Scientist: The target is a bacterial polymerase nucleotidyl transferase domain-containing protein.

Target sequence: MKSQVELENKLKALKPSLVAKFYVDKIGYFGSFVRNEQTENSDIDIIVSFNKPLGWAFFELQELLESELNRKVDLVSVKALKEQLKDIILKEVKYV

Starting binder: MTLYERNRRLFRSYLERKYERMVRRYGPDISVDEMVDQVLEELKDIPNPAEIIDMAYEIFRELQ

Here is the predicted structure of the unmutated complex.
Amino acid sequence: MKSQVELENKLKALKPSLVAKFYVDKIGYFGSFVRNEQTENSDIDIIVSFNKPLGWAFFELQELLESELNRKVDLVSVKALKEQLKDIILKEVKYV
Amino acid sequence: MTLYERNRRLFRSYLERKYERMVRRYGPDISVDEMVDQVLEELKDIPNPAEIIDMAYEIFRELQ
């Protein structure tokens, strides 16, 4: 996984299965990949919302994304964002 | 692999990413108590919070 375009296309392709299997509502990315500042060692920052609570499946989702994207993933739930960070992250996030 | 071992492995992977982020933001001297507090805020809706708390303490101690 090297580029913003490659990431966006892969997430679009994955989204239908994530909706069906993990009850994903919205999924997007932010951080270095949305700013085109990523290096070969950059983690992918992914933000997600759900239609219902997942429990342990949340950690399964992170593992799946790392496997499919071939990179470390920092998975963040919108529900868990602190209010002061929401403005910053949500202004730059790109949902697919 | 037991269910416990699988869940701990998945949770450890998640905690490793949060550990890296917290160390970048707060430095390597951040306490295990503070790291656990931050992660638990993100995971309020996860079932069995006592098991999660014990695992988080164990794993963060191993990562430091």

All structures and binding effects here are computed predictions, not measurements.

What do the binder replacements F11L and P47I do in the first trial?

Colleague: Together they score far above the starting design, and the result becomes the incumbent. In the binder's first helix, Leu11 keeps phenylalanine's contacts with target Trp56 and Phe59. In its loop, Ile47 reaches target Trp56 as well as Gly55, while binder Ile46 gains a backbone hydrogen bond to Gly55. Removing proline may let the loop settle, though neither replacement is tested alone.

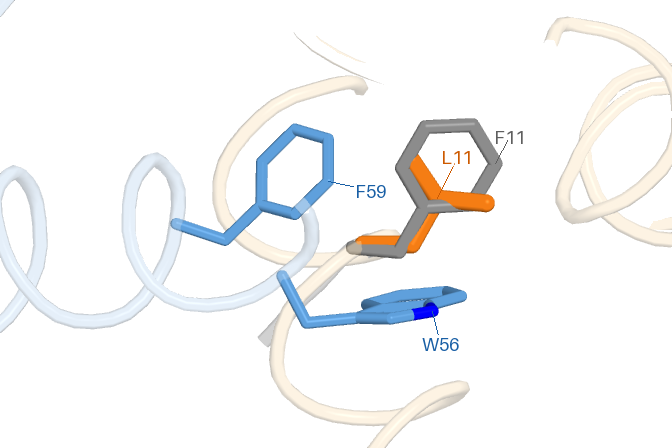
F11L beside target Trp56 and Phe59, with the old side chain gray, the new one orange and target residues blue. Each close-up shows one of several predicted models, with close polar atoms joined by dashes; only those that persist from model to model count as bonds in the text.

Scientist: What about E42W with I46L?

Colleague: Predicted affinity is about the same, so the incumbent stays. Binder Trp42, in the second helix, meets target Ala80 as glutamate does. Binder Leu46 keeps the backbone bond and trades target Ser77 for Phe50, apparently an even exchange.

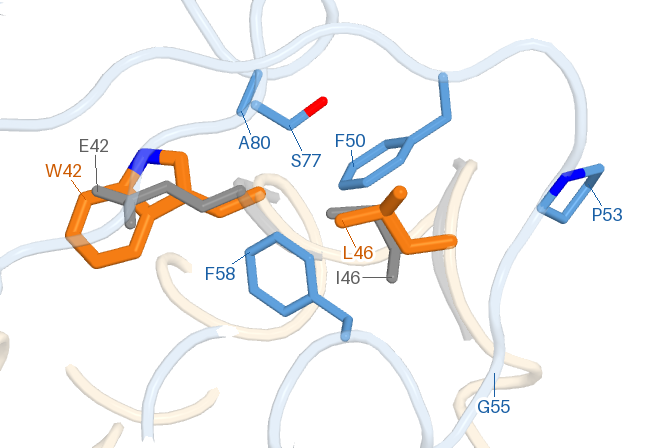
I46L and E42W with target Phe50, Gly55, Phe58, Ser77 and Ala80.

Scientist: And S13D with E51V?

Colleague: That pair underperforms badly in silico. In the incumbent, binder Ser13 grazes target Gln62 and Glu66, and Glu51, in the third helix, hydrogen-bonds to target Trp56. Aspartate might repel Glu66, but the variant cannot be placed reliably, so no new contacts explain the result.

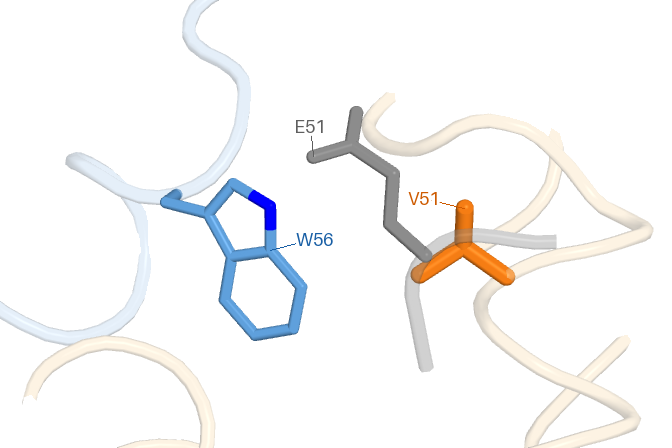
E51V beside target Trp56.

Scientist: How do E20R and I52M fare?

Colleague: They score far below the incumbent. Reversing the charge at binder position 20 removes a salt bridge to target Lys72, while binder Met52 still rests against target Trp56. The lost bridge is a plausible cause, though methionine may contribute.

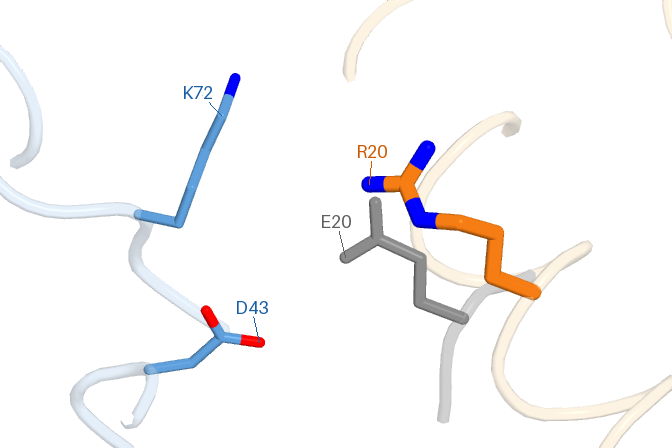
E20R with target Asp43 and Lys72.

Scientist: What happens with R9K and I46T?

Colleague: Predicted affinity is much lower. Binder Lys9 fails to keep arginine's salt bridge to target Glu63. The smaller Thr46 holds target Gly55 and Phe58 but loses Ser77. Either loss could matter.

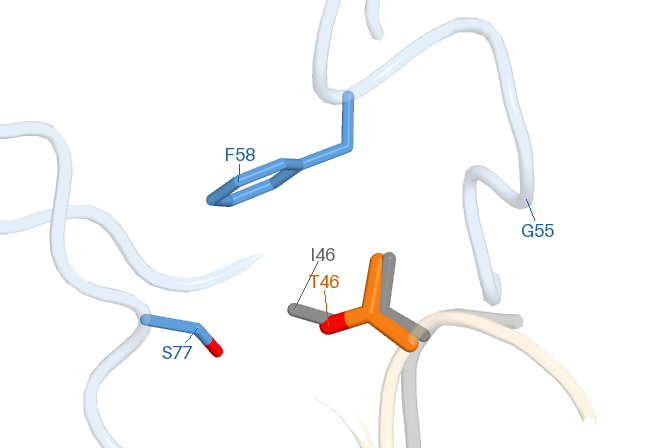
I46T with target Gly55, Phe58 and Ser77.

Scientist: And N7R with I46Q?

Colleague: This pair outperforms the incumbent in silico, and both replacements carry forward. Binder Arg7 lies against target Trp56, as asparagine does. Binder Gln46 gives up target Ser77, keeps Gly55 and Phe58, reaches Phe50 and Pro53, and hydrogen-bonds to the Leu54 backbone. Glutamine's length and polar tip seem suited to a spot where backbone lies beside aromatic rings.

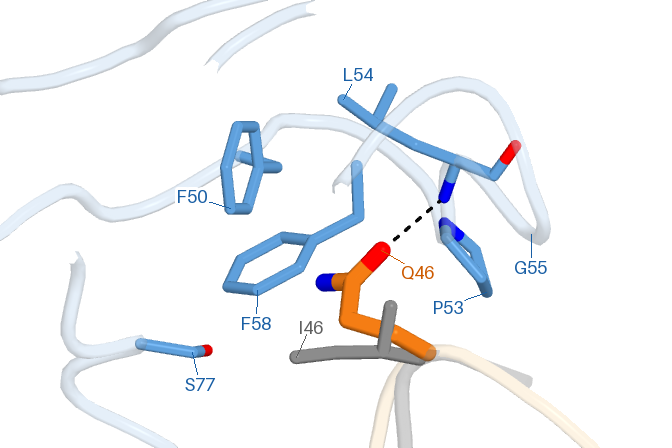
I46Q with target Phe50, Pro53, Leu54, Gly55 and Phe58.

Scientist: What do R7D and R21N give?

Colleague: They are computed to be unfavorable. Binder Asp7 still touches target Trp56, but Asn21 swaps arginine's salt bridges with target Asp45 and Asp74 for a hydrogen bond to Asp74. A neutral amide probably complements that acidic patch less well.

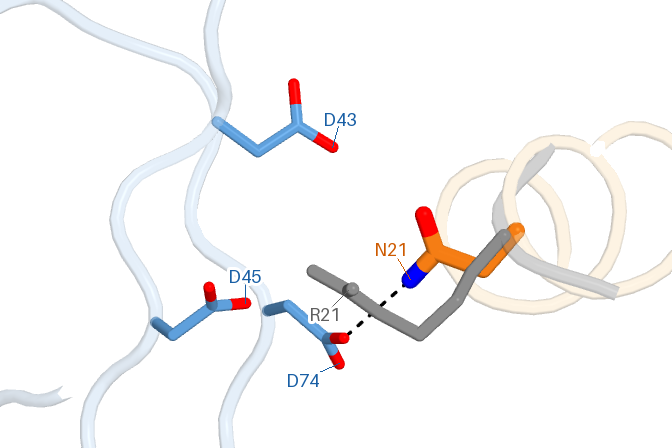
R21N with target Asp43, Asp45 and Asp74.

Scientist: How about R21Y with Q46V?

Colleague: The variant scores below the incumbent. Binder Tyr21 finds no lasting partner, and binder Lys18 also loses its bridge to target Asp74. Binder Val46 retains target Gly55 and Phe58 but loses Phe50, Pro53 and the Leu54 bond, so both sites may contribute.

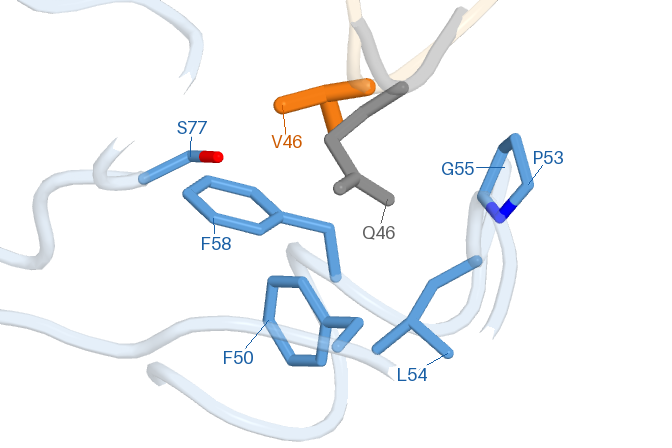
Q46V with target Phe50, Pro53, Leu54, Gly55 and Phe58.

Scientist: What about S13L and Y14F?

Colleague: Predicted affinity is higher, making this the incumbent. Where serine only brushes the surface, binder Leu13 lies against target Gln62, Glu63 and Glu66, probably along their side-chain carbons. Binder Phe14, lacking the hydroxyl, loses target Gln62 but keeps Phe58 and Phe59. The added packing may explain the gain, but the credit belongs to the pair.

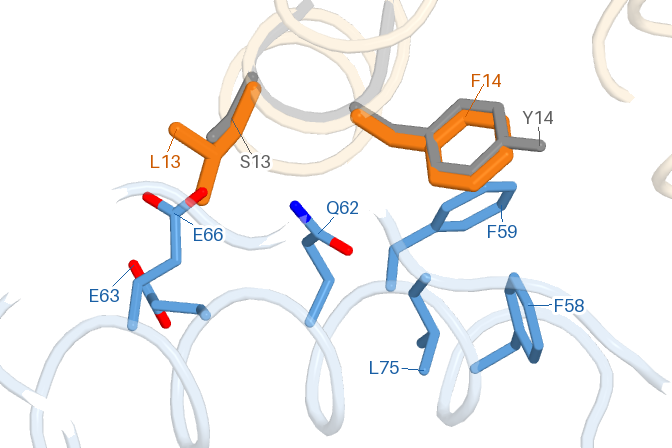
S13L and Y14F with target Phe58, Phe59, Gln62, Glu63 and Glu66.

Scientist: And K18R with E42L?

Colleague: They underperform in silico. Binder Arg18 keeps the bridge to target Asp74 but loses lysine's close fit there and its hydrogen bond to the Leu75 backbone. Binder position 42 stays peripheral, suggesting that shape matters alongside charge at 18.

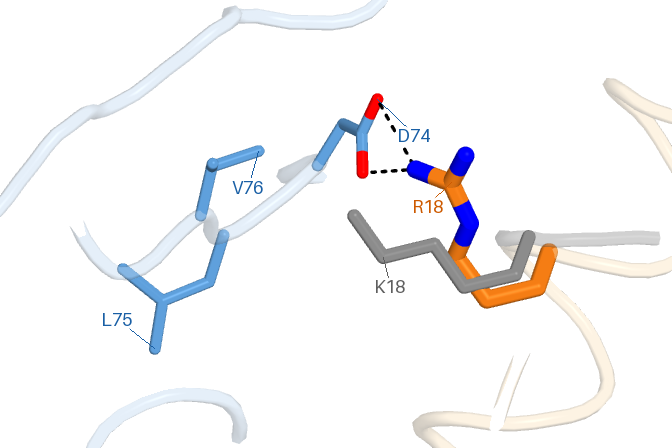
K18R with target Asp74, Leu75 and Val76.

Scientist: What comes of Q46V with I47Q?

Colleague: Predicted affinity is lower. Binder Val46 touches target Phe58 and Phe59 but loses Phe50 and the hydrogen bonds to Leu54 and Gly55. Binder Gln47 leaves target Gly55 and Trp56 for Pro53 and a backbone bond with Leu54, which apparently does not compensate.

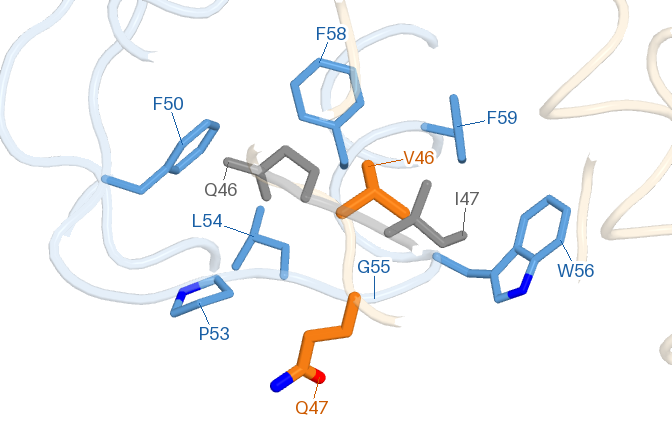
Q46V and I47Q with target Phe50, Leu54, Gly55, Trp56 and Phe58.

Scientist: How do R9N and D45E do?

Colleague: They are predicted to be tolerated, without displacing the incumbent. Binder Asn9 loses the bridge to target Glu63, but binder Arg6 switches there from target Glu60, perhaps compensating. In the binder loop, Glu45 stays against target Lys79 while dropping the hydrogen bond to Ser77.

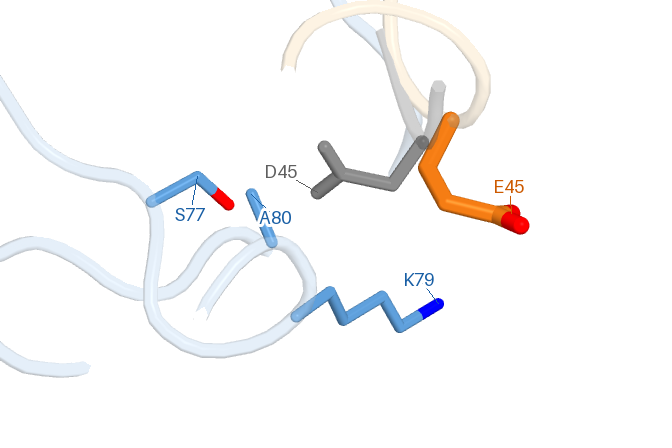
D45E with target Ser77, Lys79 and Ala80.

Scientist: And F14I with E42N?

Colleague: This trial scores far below the incumbent. Binder Ile14 still meets target Phe58 and Phe59 and adds Gln62, while binder Asn42 only skims target Ala80. The contacts do not explain so large a drop, though a flat ring may fit those phenylalanines better than a branched chain.

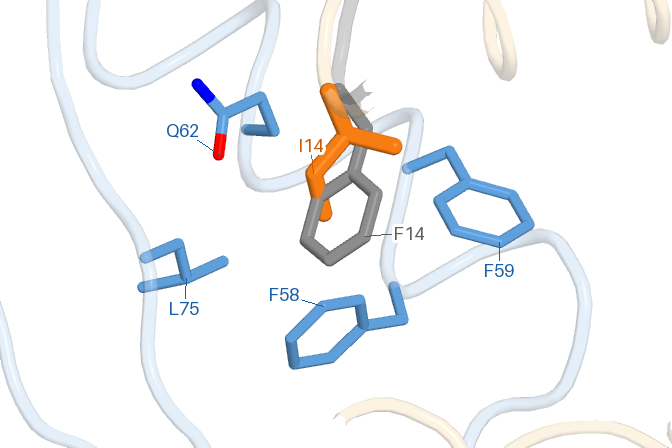
F14I with target Phe58, Phe59, Gln62 and Leu75.

Scientist: What about K18E and D45G?

Colleague: They are predicted to be very damaging. Binder Glu18 loses target Asp74 and Leu75, plausibly because the aspartate repels it. Binder Gly45 gives up the bond to target Ser77 and most contact with Lys79, and may loosen the loop.

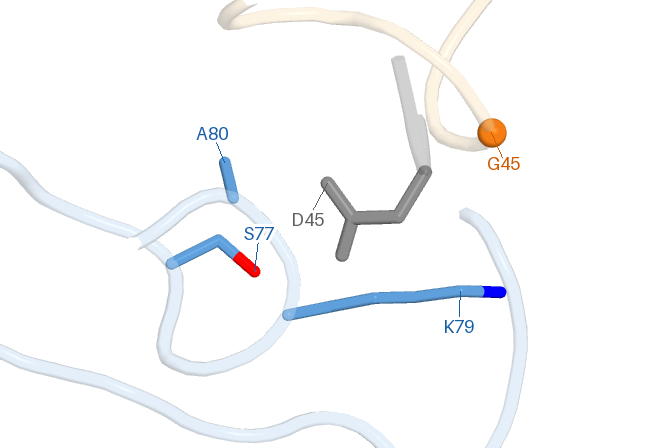
D45G with target Ser77, Lys79 and Ala80.

Scientist: What follows from E41A and E51S?

Colleague: They score about level with the incumbent, which stays. Binder position 41 hardly reaches target Ala80 either way. Binder Ser51 loses glutamate's hydrogen bond to target Trp56, suggesting that this bond is dispensable.

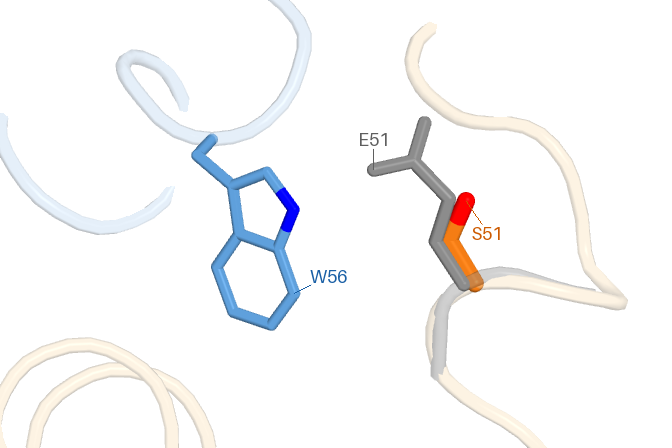
E51S beside target Trp56.

Scientist: And R6Y with E41D?

Colleague: Predicted affinity is essentially unchanged, and neither is kept. Binder Tyr6 replaces the salt bridge to target Glu60 with a hydrogen bond, seemingly an adequate substitute. Binder Asp41 remains at the fringe, near target Ala80 and Lys82.

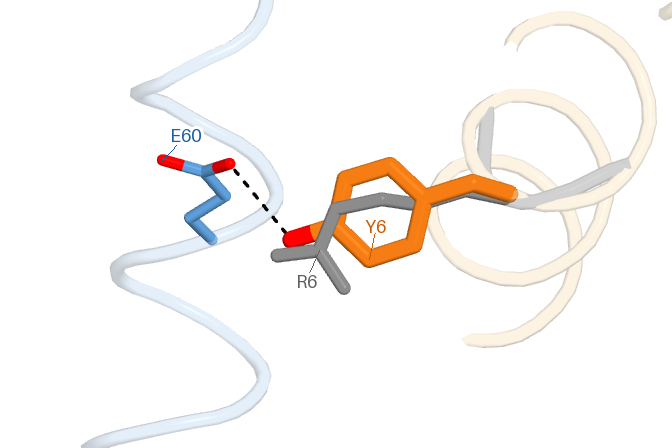
R6Y beside target Glu60.

Scientist: How do L10P and E51V fare?

Colleague: They are computed to be strongly unfavorable. Binder Pro10 keeps target Phe59 but loses leucine's contacts with Glu60 and Glu63. Lacking a backbone amide hydrogen, proline probably also disturbs the helix. Binder Val51 touches target Trp56 without hydrogen bonding, and its share is unresolved.

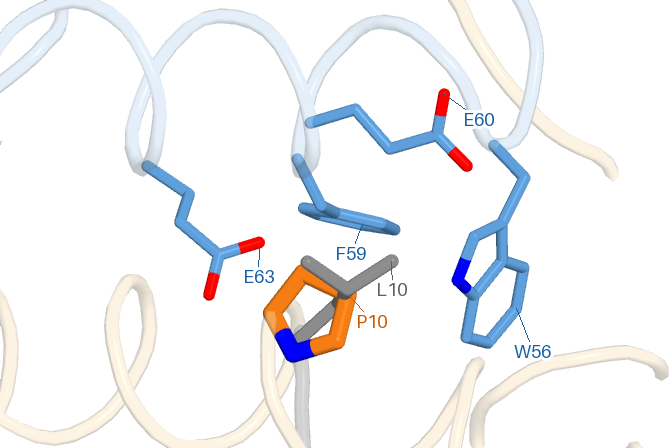
L10P with target Trp56, Phe59, Glu60 and Glu63.

Scientist: What about L43H with I47F?

Colleague: The pair underperforms by a wide margin in silico. Binder His43 keeps target Phe58 but loses Phe59, while binder Phe47 moves from target Gly55 and Trp56 to Phe59. Histidine may be too polar for this patch, and phenylalanine too bulky for isoleucine's place.

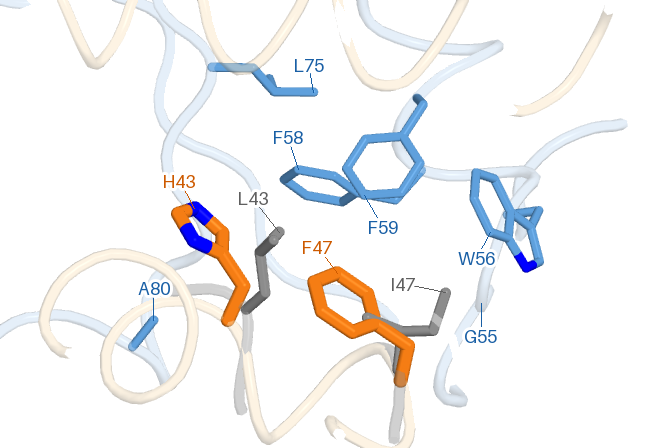
L43H and I47F with target Gly55, Trp56, Phe58 and Phe59.

Scientist: And R9K with R17F?

Colleague: Predicted affinity is far lower. Binder Lys9 again loses target Glu63, although binder Arg6 picks it up. Binder Phe17 abandons the bridge to target Glu66 and lies against target Asp43 and Asp74, while binder Lys18 loses its bond to target Leu75. A nonpolar ring probably suits those acids poorly.

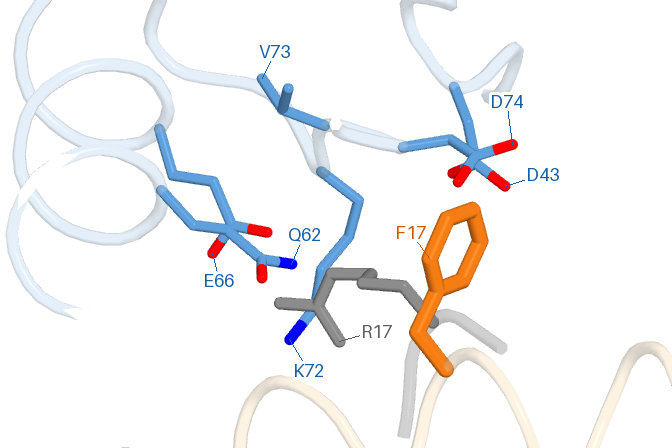
R17F with target Asp43, Glu66, Lys72 and Asp74.

Scientist: Which design is best overall?

Colleague: The one carrying N7R, F11L, S13L, Y14F, I46Q and P47I. It scores far above the start, with a confidently predicted interface.

Final binder: MTLYERRRRLLRLFLERKYERMVRRYGPDISVDEMVDQVLEELKDQINPAEIIDMAYEIFRELQ

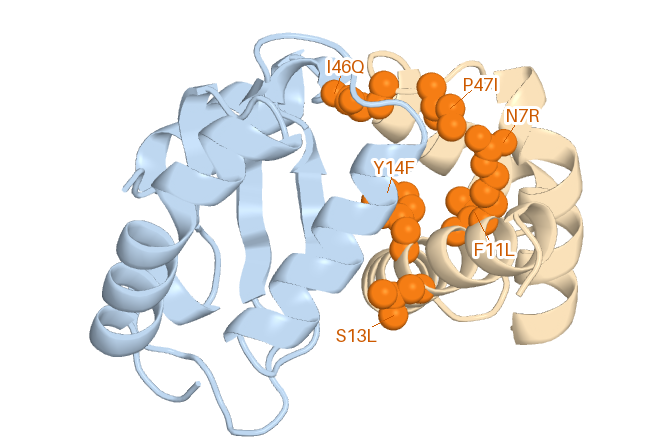
The final complex, with the target pale blue, the binder pale orange and side chains that differ from the start as orange spheres.

Scientist: What does this target want from a binder?

Colleague: The predictions favor hydrophobic cover for target Trp56, Phe58 and Phe59, supplied by binder Leu10, Leu11, Leu43, Ile47, Ile52 and an aromatic ring at 14, with Leu13 extending the packing. At binder position 46 they favor glutamine, which reaches both rings and backbone.

Around that core, they favor binder Arg17 facing target Glu66, binder Lys18 and Arg21 facing target Asp74, and binder Glu20 facing target Lys72. Binder positions 6, 41 and 42 look more forgiving.

Because replacements come in pairs, individual preferences are inferences. Still, the predictions argue against reversing the binder's charges at 18 or 20, removing arginine at 17 or 21, proline within the first helix, lysine at 9, histidine at 43, valine or threonine at 46, phenylalanine or glutamine at 47, and valine at 51.